Fitting a minibinder to an aromatic surface on an SH3b domain protein

This site poses two chemical problems at once: an exposed strand whose backbone needs hydrogen-bond partners, and nearby tyrosines and phenylalanines that need covering without burying their polar neighbors unpaired. The target is an SH3b domain-containing protein from Winogradskyella sp. J14-2. Every structure and outcome here is computed, not measured.

Target sequence: MFNSLLAQQNDNQDCEFKPFEVYINDTDIYSNLRDAPNGDIVFKINNKLSDNSVLTVIGYKNGWFKVNEINGIYYNFTLSDVEVWIHQSIVDTAFTYSTDLLDKPKGKKVVTIPQETTGGFSILDMHCNWIKLKTKDGTGWVPSEKLCGSPVTTCP

Starting binder, 85 residues: GIEVEVENMTEEEEAALREILEEIKEEDGLDDLDIRVEAIAPPREGDDTRVIRVIRKGKGPLRMKVPDLLDHRDEIVELLRDLLN

Modelled complex:
């Protein structure tokens, strides 16, 4: 009996975090990776190396992304043995395909991002598997499964 | 100290890594830093993936896939310099 009531609350099933990719977009020479949200620096990515670092995000807390893998030319790290966090303001994301942005999670379409504008989106907020993006075409929410980590490479 | 474990490196690559680490210690005034390098898996035929595992006190280990050290020496020096400082 109790289990069937939980199964009828489909909104809770959408609150699973699904990993997605982001890439570094920072005006500073170094982008800091930390041991906790707003914690101590564990290491820095030197943006002068043109690494094209793509980070796999597995968690979110108060504007900070938890990262378990970095895939770049020089910064190619498996982080399963260490806790690493990066602030949302220095990473961007992208889409593979044309995608609608919504006014809220599961809301109404605000704008359609055309296919030729597939990258360079700032991340403003996150709720469950929904991500609020700022783009040149508008601001809105999208499911994280639509994201691709780098506008310079084709997502699989 | 700092422990550096390497996998799937040739003797030439391992020697280059040791030279890089000594160069950083000298240039950055880290002579007191004890760095130990240990090869834990020999070169594997047909496998290009070189791995360095850097174990720093109080920061947890970092496991890295490293590009060809001989072709990317300067960039690897800068990466390792940032990790050691």
């Amino acid at each position: 009996m109790f289990n069937s009531l939980l199964a009828q609350q489909n909104d809770n099933q959408d609150c699973e975090f699904k990993p997605f990719e982001v890439y570094i977009n920072d005006t500073d020479i170094y982008s800091n990776l930390r041991d906790a949200p707003n914690g101590d620096i564990v290491f820095k990515i030197n943006n002068k190396l043109s690494d094209n670092s793509v980070l796999t995000v597995i968690g979110y807390k108060n504007g900070w992304f938890k990262v378990n893998e970095i895939n770049g030319i020089y910064y190619n790290f498996t982080l399963s043995d260490v806790e690493v966090w990066i602030h949302q303001s220095i990473v961007d994301t992208a889409f593979t395909y044309s995608t609608d942005l919504l006014d809220k999670p599961k809301g109404k379409k605000v704008v359609t991002i055309p296919q030729e504008t597939t990258g360079g989106f700032s991340i403003l907020d996150m709720h469950c598997n929904w991500i609020k993006l700022k783009t040149k075409d508008g601001t809105g929410w999208v499911p994280s499964e639509k994201l691709c980590g780098s506008p310079v490479t084709t997502c699989p | 100290g700092i422990e550096v474990e390497v996998e799937n490196m040739t003797e030439e690559e391992e020697a280059a890594l040791r030279e890089i680490l000594e160069e950083i210690k000298e240039e950055d005034g880290l002579d007191d830093l004890d760095i130990r390098v240990e090869a834990i898996a020999p070169p594997r035929e047909g496998d290009d993936t070189r791995v360095i595992r850097v174990i720093r006190k109080g920061k947890g280990p970092l496991r890295m896939k490293v590009p060809d050290l001989l072709d990317h020496r300067d960039e690897i020096v800068e990466l390792l310099r940032d990790l050691l400082n």

The binder pairs its fourth strand with the target's strand at N76 and T78, and lays its second helix across the target's Y30, F43, L49, Y74 and Y75. Each mutant is built on the running best and compared with it. All substitutions are in the binder.

L62F+M64A changes two residues of the pairing strand, which rest on the target's F43 and F77 respectively. The mutant comes out far behind in the prediction, with no reliable placement on the target. The ring may crowd one spot while alanine leaves a hollow at the other.

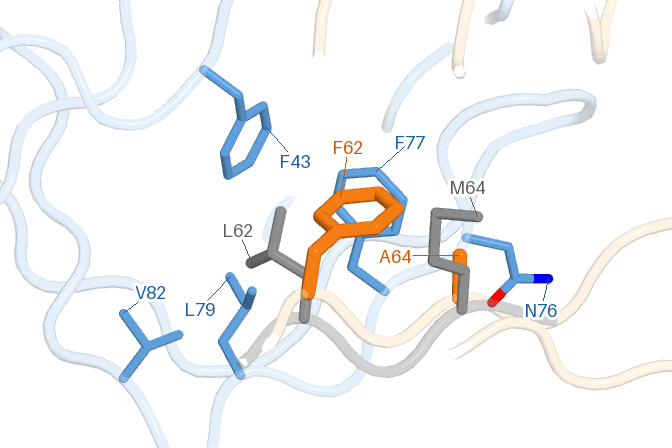
L62F+M64A laid onto the earlier pose near target F43 and F77, with old side chains gray, new ones orange and target residues blue. Here and below, any dashes link polar atoms that lie close in one sampled model; some don't hold up in repeat predictions, and the text doesn't count them.

In R63Q+L79I, the arginine pairs backbone to backbone with target T78, and the helix leucine touches target Y74 and Y75. The calculation favors this mutant, which becomes the running best. Q63 keeps the pairing and I79 also reaches target L49, though binder R53 loses its salt bridge to target D81. The branched isoleucine may fit this hydrophobic patch better, but neither substitution is tested alone.

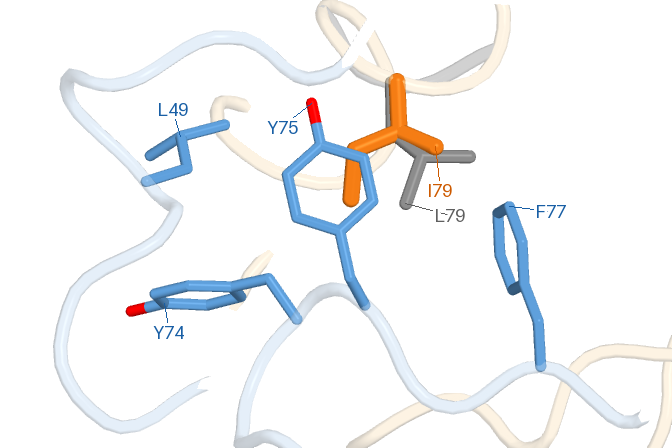
L79I among target L49, Y74, Y75 and F77.

R56K+L83K replaces a loop arginine that hydrogen-bonds to the backbone of target V42, and a helix leucine lying against target F43. The pair is predicted to be severely damaging. No convincing complex forms, perhaps because lysine cannot reproduce the arginine's bonding geometry, or because it puts charge against a phenyl ring.

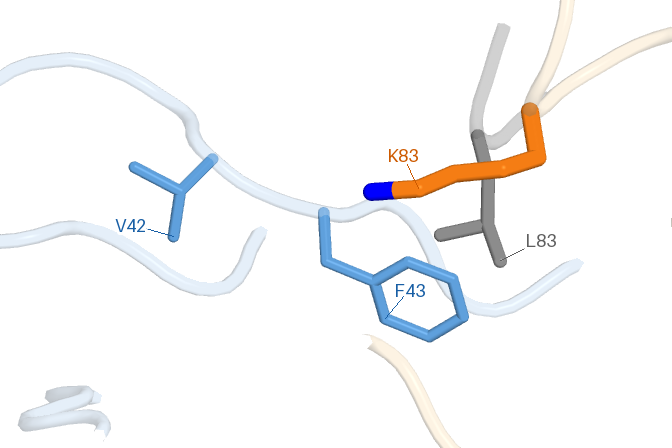
L83K beside target V42 and F43.

E11P+E78Q alters a first-helix glutamate with no consistent target contact and a second-helix one that grazes target N46 and L49. It comes out ahead in the prediction and is carried forward. Q78 hydrogen-bonds to target Y30 and leans on target L49, while P11 makes no lasting contact. A neutral amide plausibly suits this partly hydrophobic rim, although the proline could contribute through the fold.

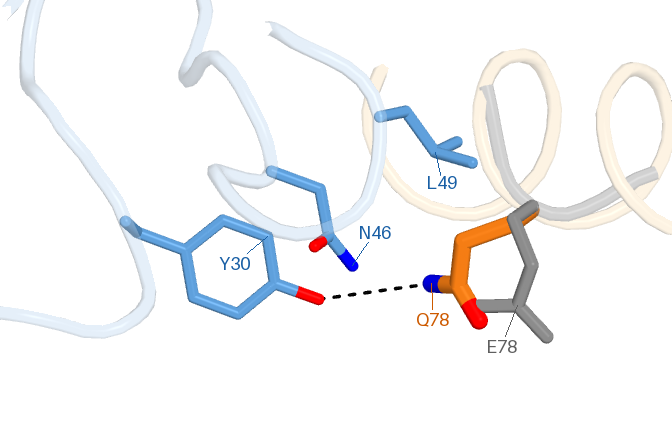
E78Q with target Y30, N46 and L49.

Q63M+L83Y takes the glutamine paired with target T78 and the leucine on target F43. By the model, this mutant is much less likely to bind. Its placement is uncertain, so no contacts explain the loss; tyrosine may simply fit poorly where leucine sat.

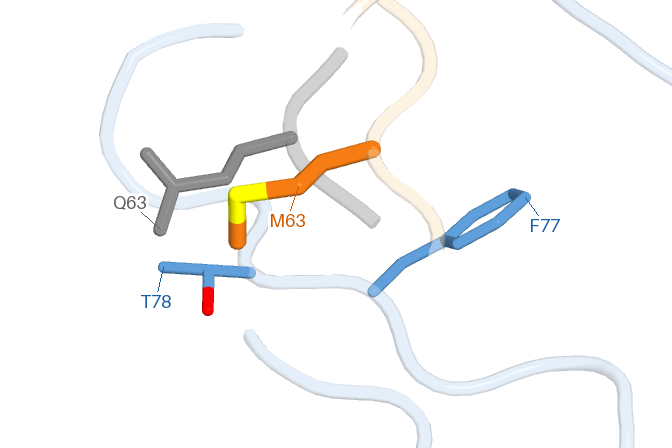
Q63M laid onto the earlier pose, near target F77 and T78.

Q63R+H72Q restores the arginine opposite target T78 and replaces a helix histidine touching target Y74. The calculation disfavors it. Both contacts survive, but binder Q78 slips off target L49. The result is consistent with glutamine being preferable at 63, though losing the histidine ring could equally be responsible.

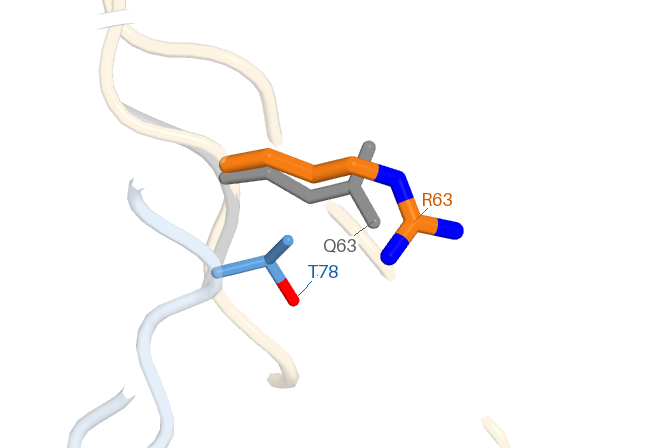
Q63R opposite target T78.

D82V+L83E changes neighbors near the helix's end: the aspartate touches and hydrogen-bonds to target Y30, and the leucine covers target F43. This is computed to be highly unfavorable, and the binder finds no dependable position. The substitutions invert the local chemistry, probably depriving the hydroxyl of its partner while bringing a carboxylate to a nonpolar ring.

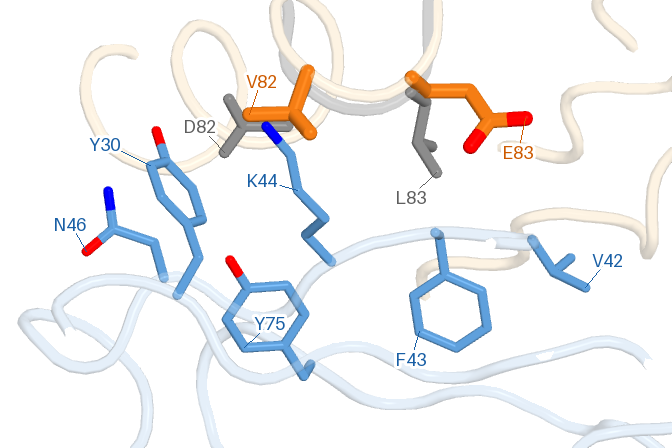
D82V+L83E laid onto the earlier pose, near target Y30 and F43.

With P61K+L62M, the loop proline only brushes target D81 and V82, and the leucine sits on target F43. The prediction puts the mutant far behind. K61 gains a backbone hydrogen bond to target S80, M62 touches target F43 and L79, and binder H72 bonds to target Y74, but binder R56 lets go of target V42. That loss, or greater flexibility, may outweigh the gains.

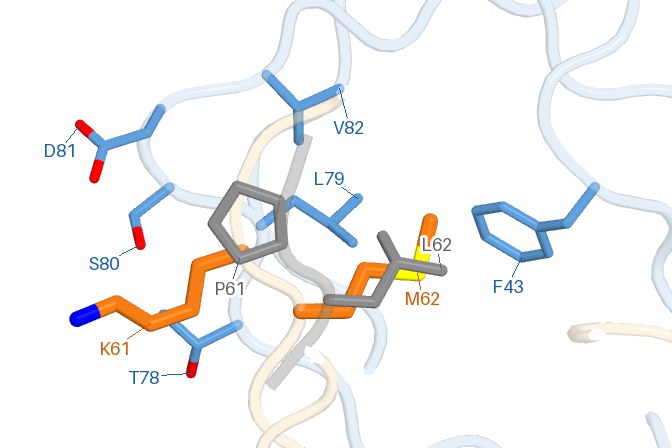
P61K+L62M near target F43, L79, S80 and D81.

Q63H+E75L replaces the partner of target T78 and a helix glutamate lying against target L49 and Y74. The model strongly disfavors it and settles on no trustworthy pose. Leucine would seem suited to those neighbors, but it cannot accept a hydrogen bond from the tyrosine, as glutamate does in the starting design. The histidine may also be at fault.

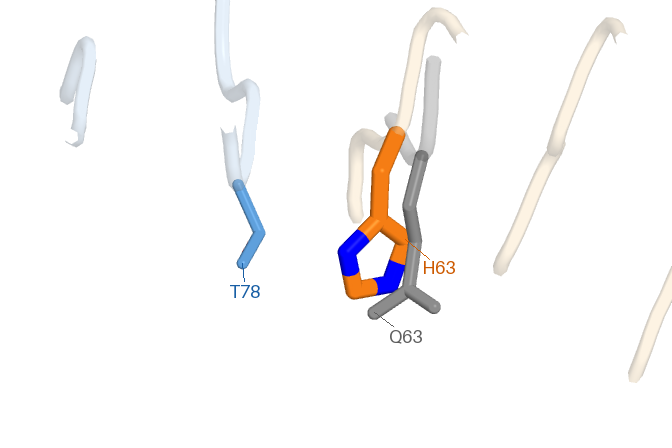
Q63H laid onto the earlier pose, opposite target T78.

I24L+K65E combines a first-helix position that has no stable target contact with the strand lysine that touches target N76 and pairs with its backbone. The outcome is computed to be unfavorable. L24 stays out of the interface, and E65 keeps both contacts and adds a hydrogen bond to N76. The contacts do not explain this, though extra negative charge may be unwelcome on an acidic target.

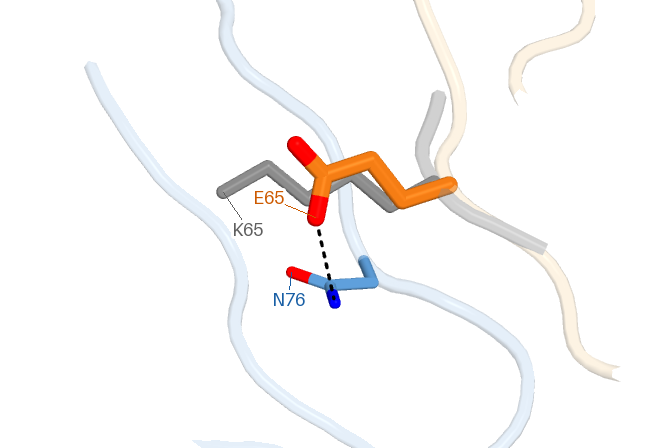
K65E beside target N76.

H72Y+E75R changes two helix residues flanking target Y74, the glutamate also touching target L49. Binding is far less likely by the model, which cannot place this mutant with confidence. Two larger side chains may crowd the tyrosine, and the charge reversal could matter too.

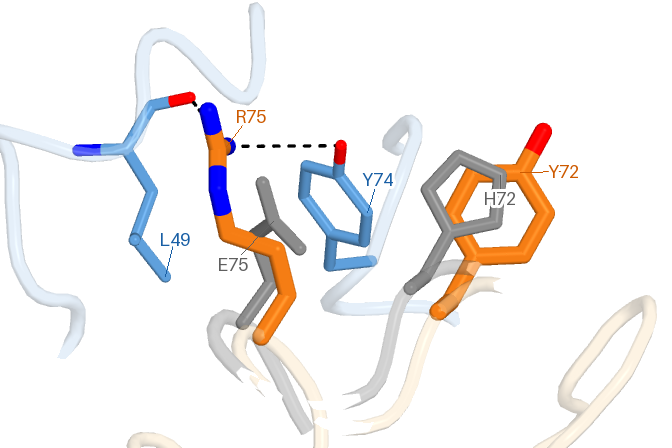
H72Y+E75R around target L49 and Y74.

K65E+H72Y revisits the lysine on target N76 and the histidine on target Y74. It comes out behind in the prediction. E65 retains only the backbone pairing and Y72 still meets target Y74, while binder P67 leaves that ring and binder Q78 loses its bond to target Y30. Since a pose survives with Y72, the preceding mutant's collapse probably involves R75.

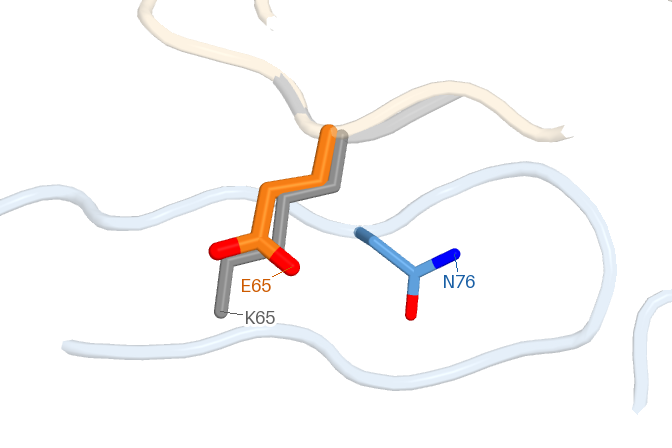
K65E opposite target N76.

Q63K+M64L alters the strand's middle, where glutamine pairs with target T78 and methionine rests on target F77. It is predicted to be very damaging. L64 still touches F77 and binder H72 gains a bond to target Y74, but K63 merely skims the target strand. The broken backbone pairing is a likely cause.

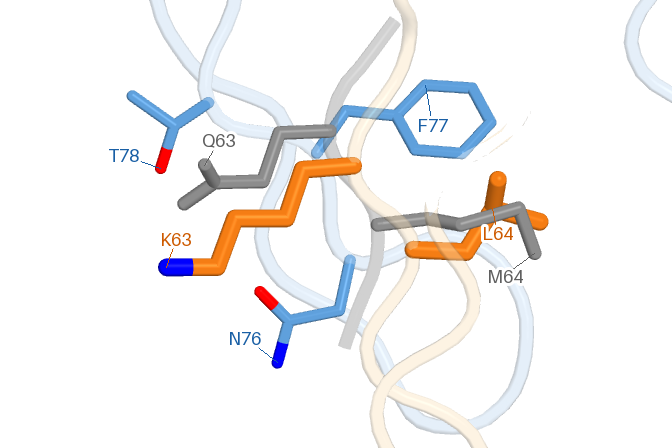
Q63K+M64L along target N76, F77 and T78.

K65S+E75D shortens both the residue paired with target N76 and the one against target L49 and Y74. The calculation disfavors this heavily. D75 keeps its neighbors and hydrogen-bonds to Y74, but S65 touches N76 without pairing, and binder Q63 loses its bond to target T78. The strands apparently separate, which one new side-chain bond does not offset.

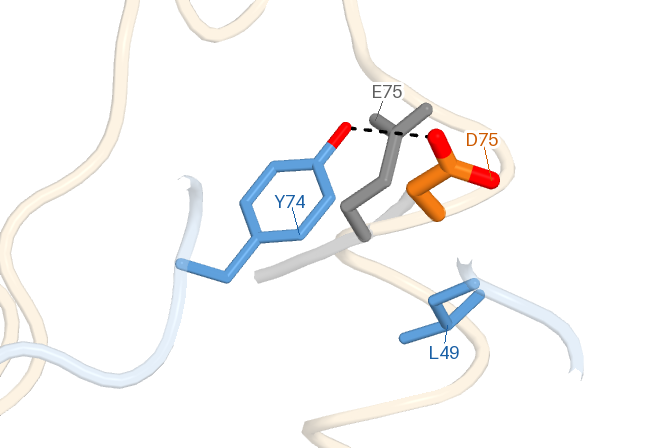
D75 replacing glutamate (E75D) beside target L49 and Y74.

Q63L+E75R again changes the partner of target T78 and the glutamate on target L49 and Y74. This mutant falls far behind in the prediction. L63 stays paired, R75 keeps its neighbors and bonds to the backbone of L49, and binder H72 bonds to target Y74; only binder Q78's bond to target Y30 goes. These contacts do not account for so large a loss.

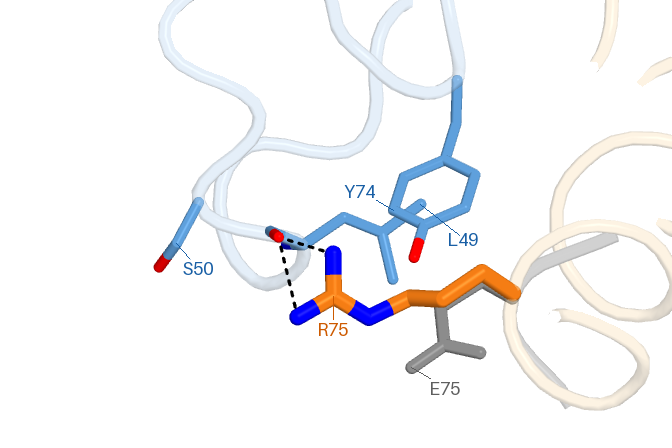
E75R near target L49, S50 and Y74.

M64W+P67Y replaces the methionine on target F77 and a loop proline on target Y74. The pair is predicted to be advantageous and becomes the running best. W64 stays on F77 and hydrogen-bonds to the backbone of Y74, whereas Y67 only grazes target N76. Binder Q63 now packs against target T78, and binder E75 trades contact with target L49 for a bond to Y74. Binder Q78 loses its hold on target Y30 and L49. The indole, offering both a broad face and a donor, is the likelier contributor, though it is not isolated.

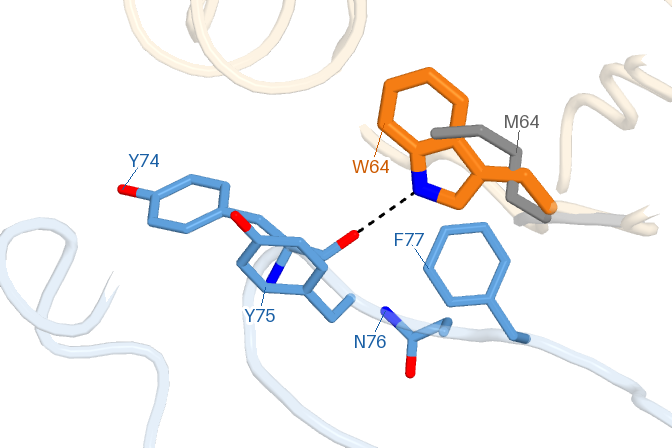
M64W beside target Y74, Y75, N76 and F77.

In P61S+L62I, the proline now lies on target D81 and the leucine on target F43 and F77. The pair is predicted to be tolerated, with no real change, so the running best stays. S61 pairs with the backbone of target S80, and I62 adds target L79 to its neighbors. Binder E75 and Q78 recover the contacts they just lost, while the new Q63 packing and E75 hydrogen bond disappear. Gains and losses seem to cancel.

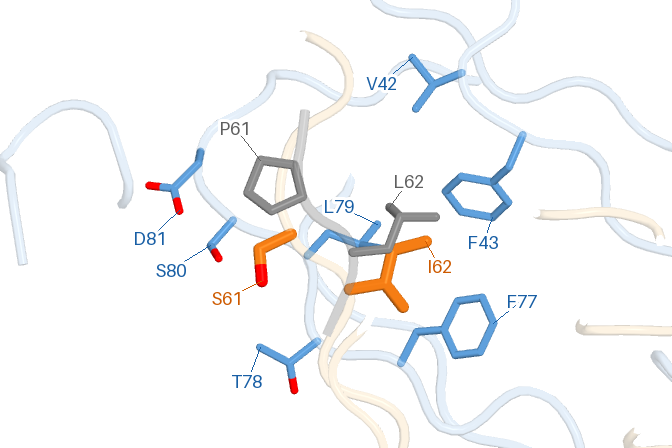
P61S+L62I near target F43, F77, L79, S80 and D81.

The best design overall carries E11P+R63Q+M64W+P67Y+E78Q+L79I. It comes out far ahead of the start in the prediction, with a confidently modelled interface.

Final binder: GIEVEVENMTPEEEAALREILEEIKEEDGLDDLDIRVEAIAPPREGDDTRVIRVIRKGKGPLQWKVYDLLDHRDEIVQILRDLLN

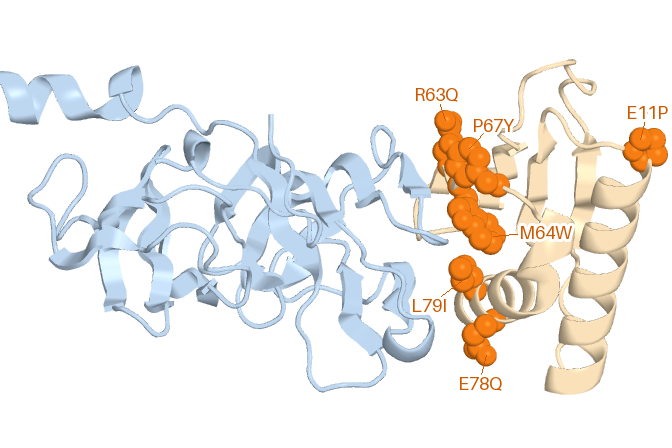
The whole final complex, target pale blue and binder pale orange, with side chains that differ from the start as orange spheres.

The predictions favor a binder strand that stays paired with target N76 and T78, with lysine at 65 and glutamine at 63. Its nonpolar face carries leucine or isoleucine at 62 against target F43 and F77, and tryptophan at 64, covering F77 while bonding to the backbone of target Y74. On the helix, they favor histidine at 72 and glutamate at 75 around that tyrosine, isoleucine at 79 against target L49, Y74 and Y75, aspartate at 82 for target Y30, and leucine at 83 on target F43. Binder R56 adds a bond to the backbone of target V42.

Because substitutions come in pairs, the cautions are inferences. The calculations argue against charge or a bulky ring at binder position 83, glutamate at 65, replacing the glutamate at 75, and anything that loosens the strand pairing. An extra hydrogen bond alone is a poor guide, since several mutants gain one and still come out behind in the prediction.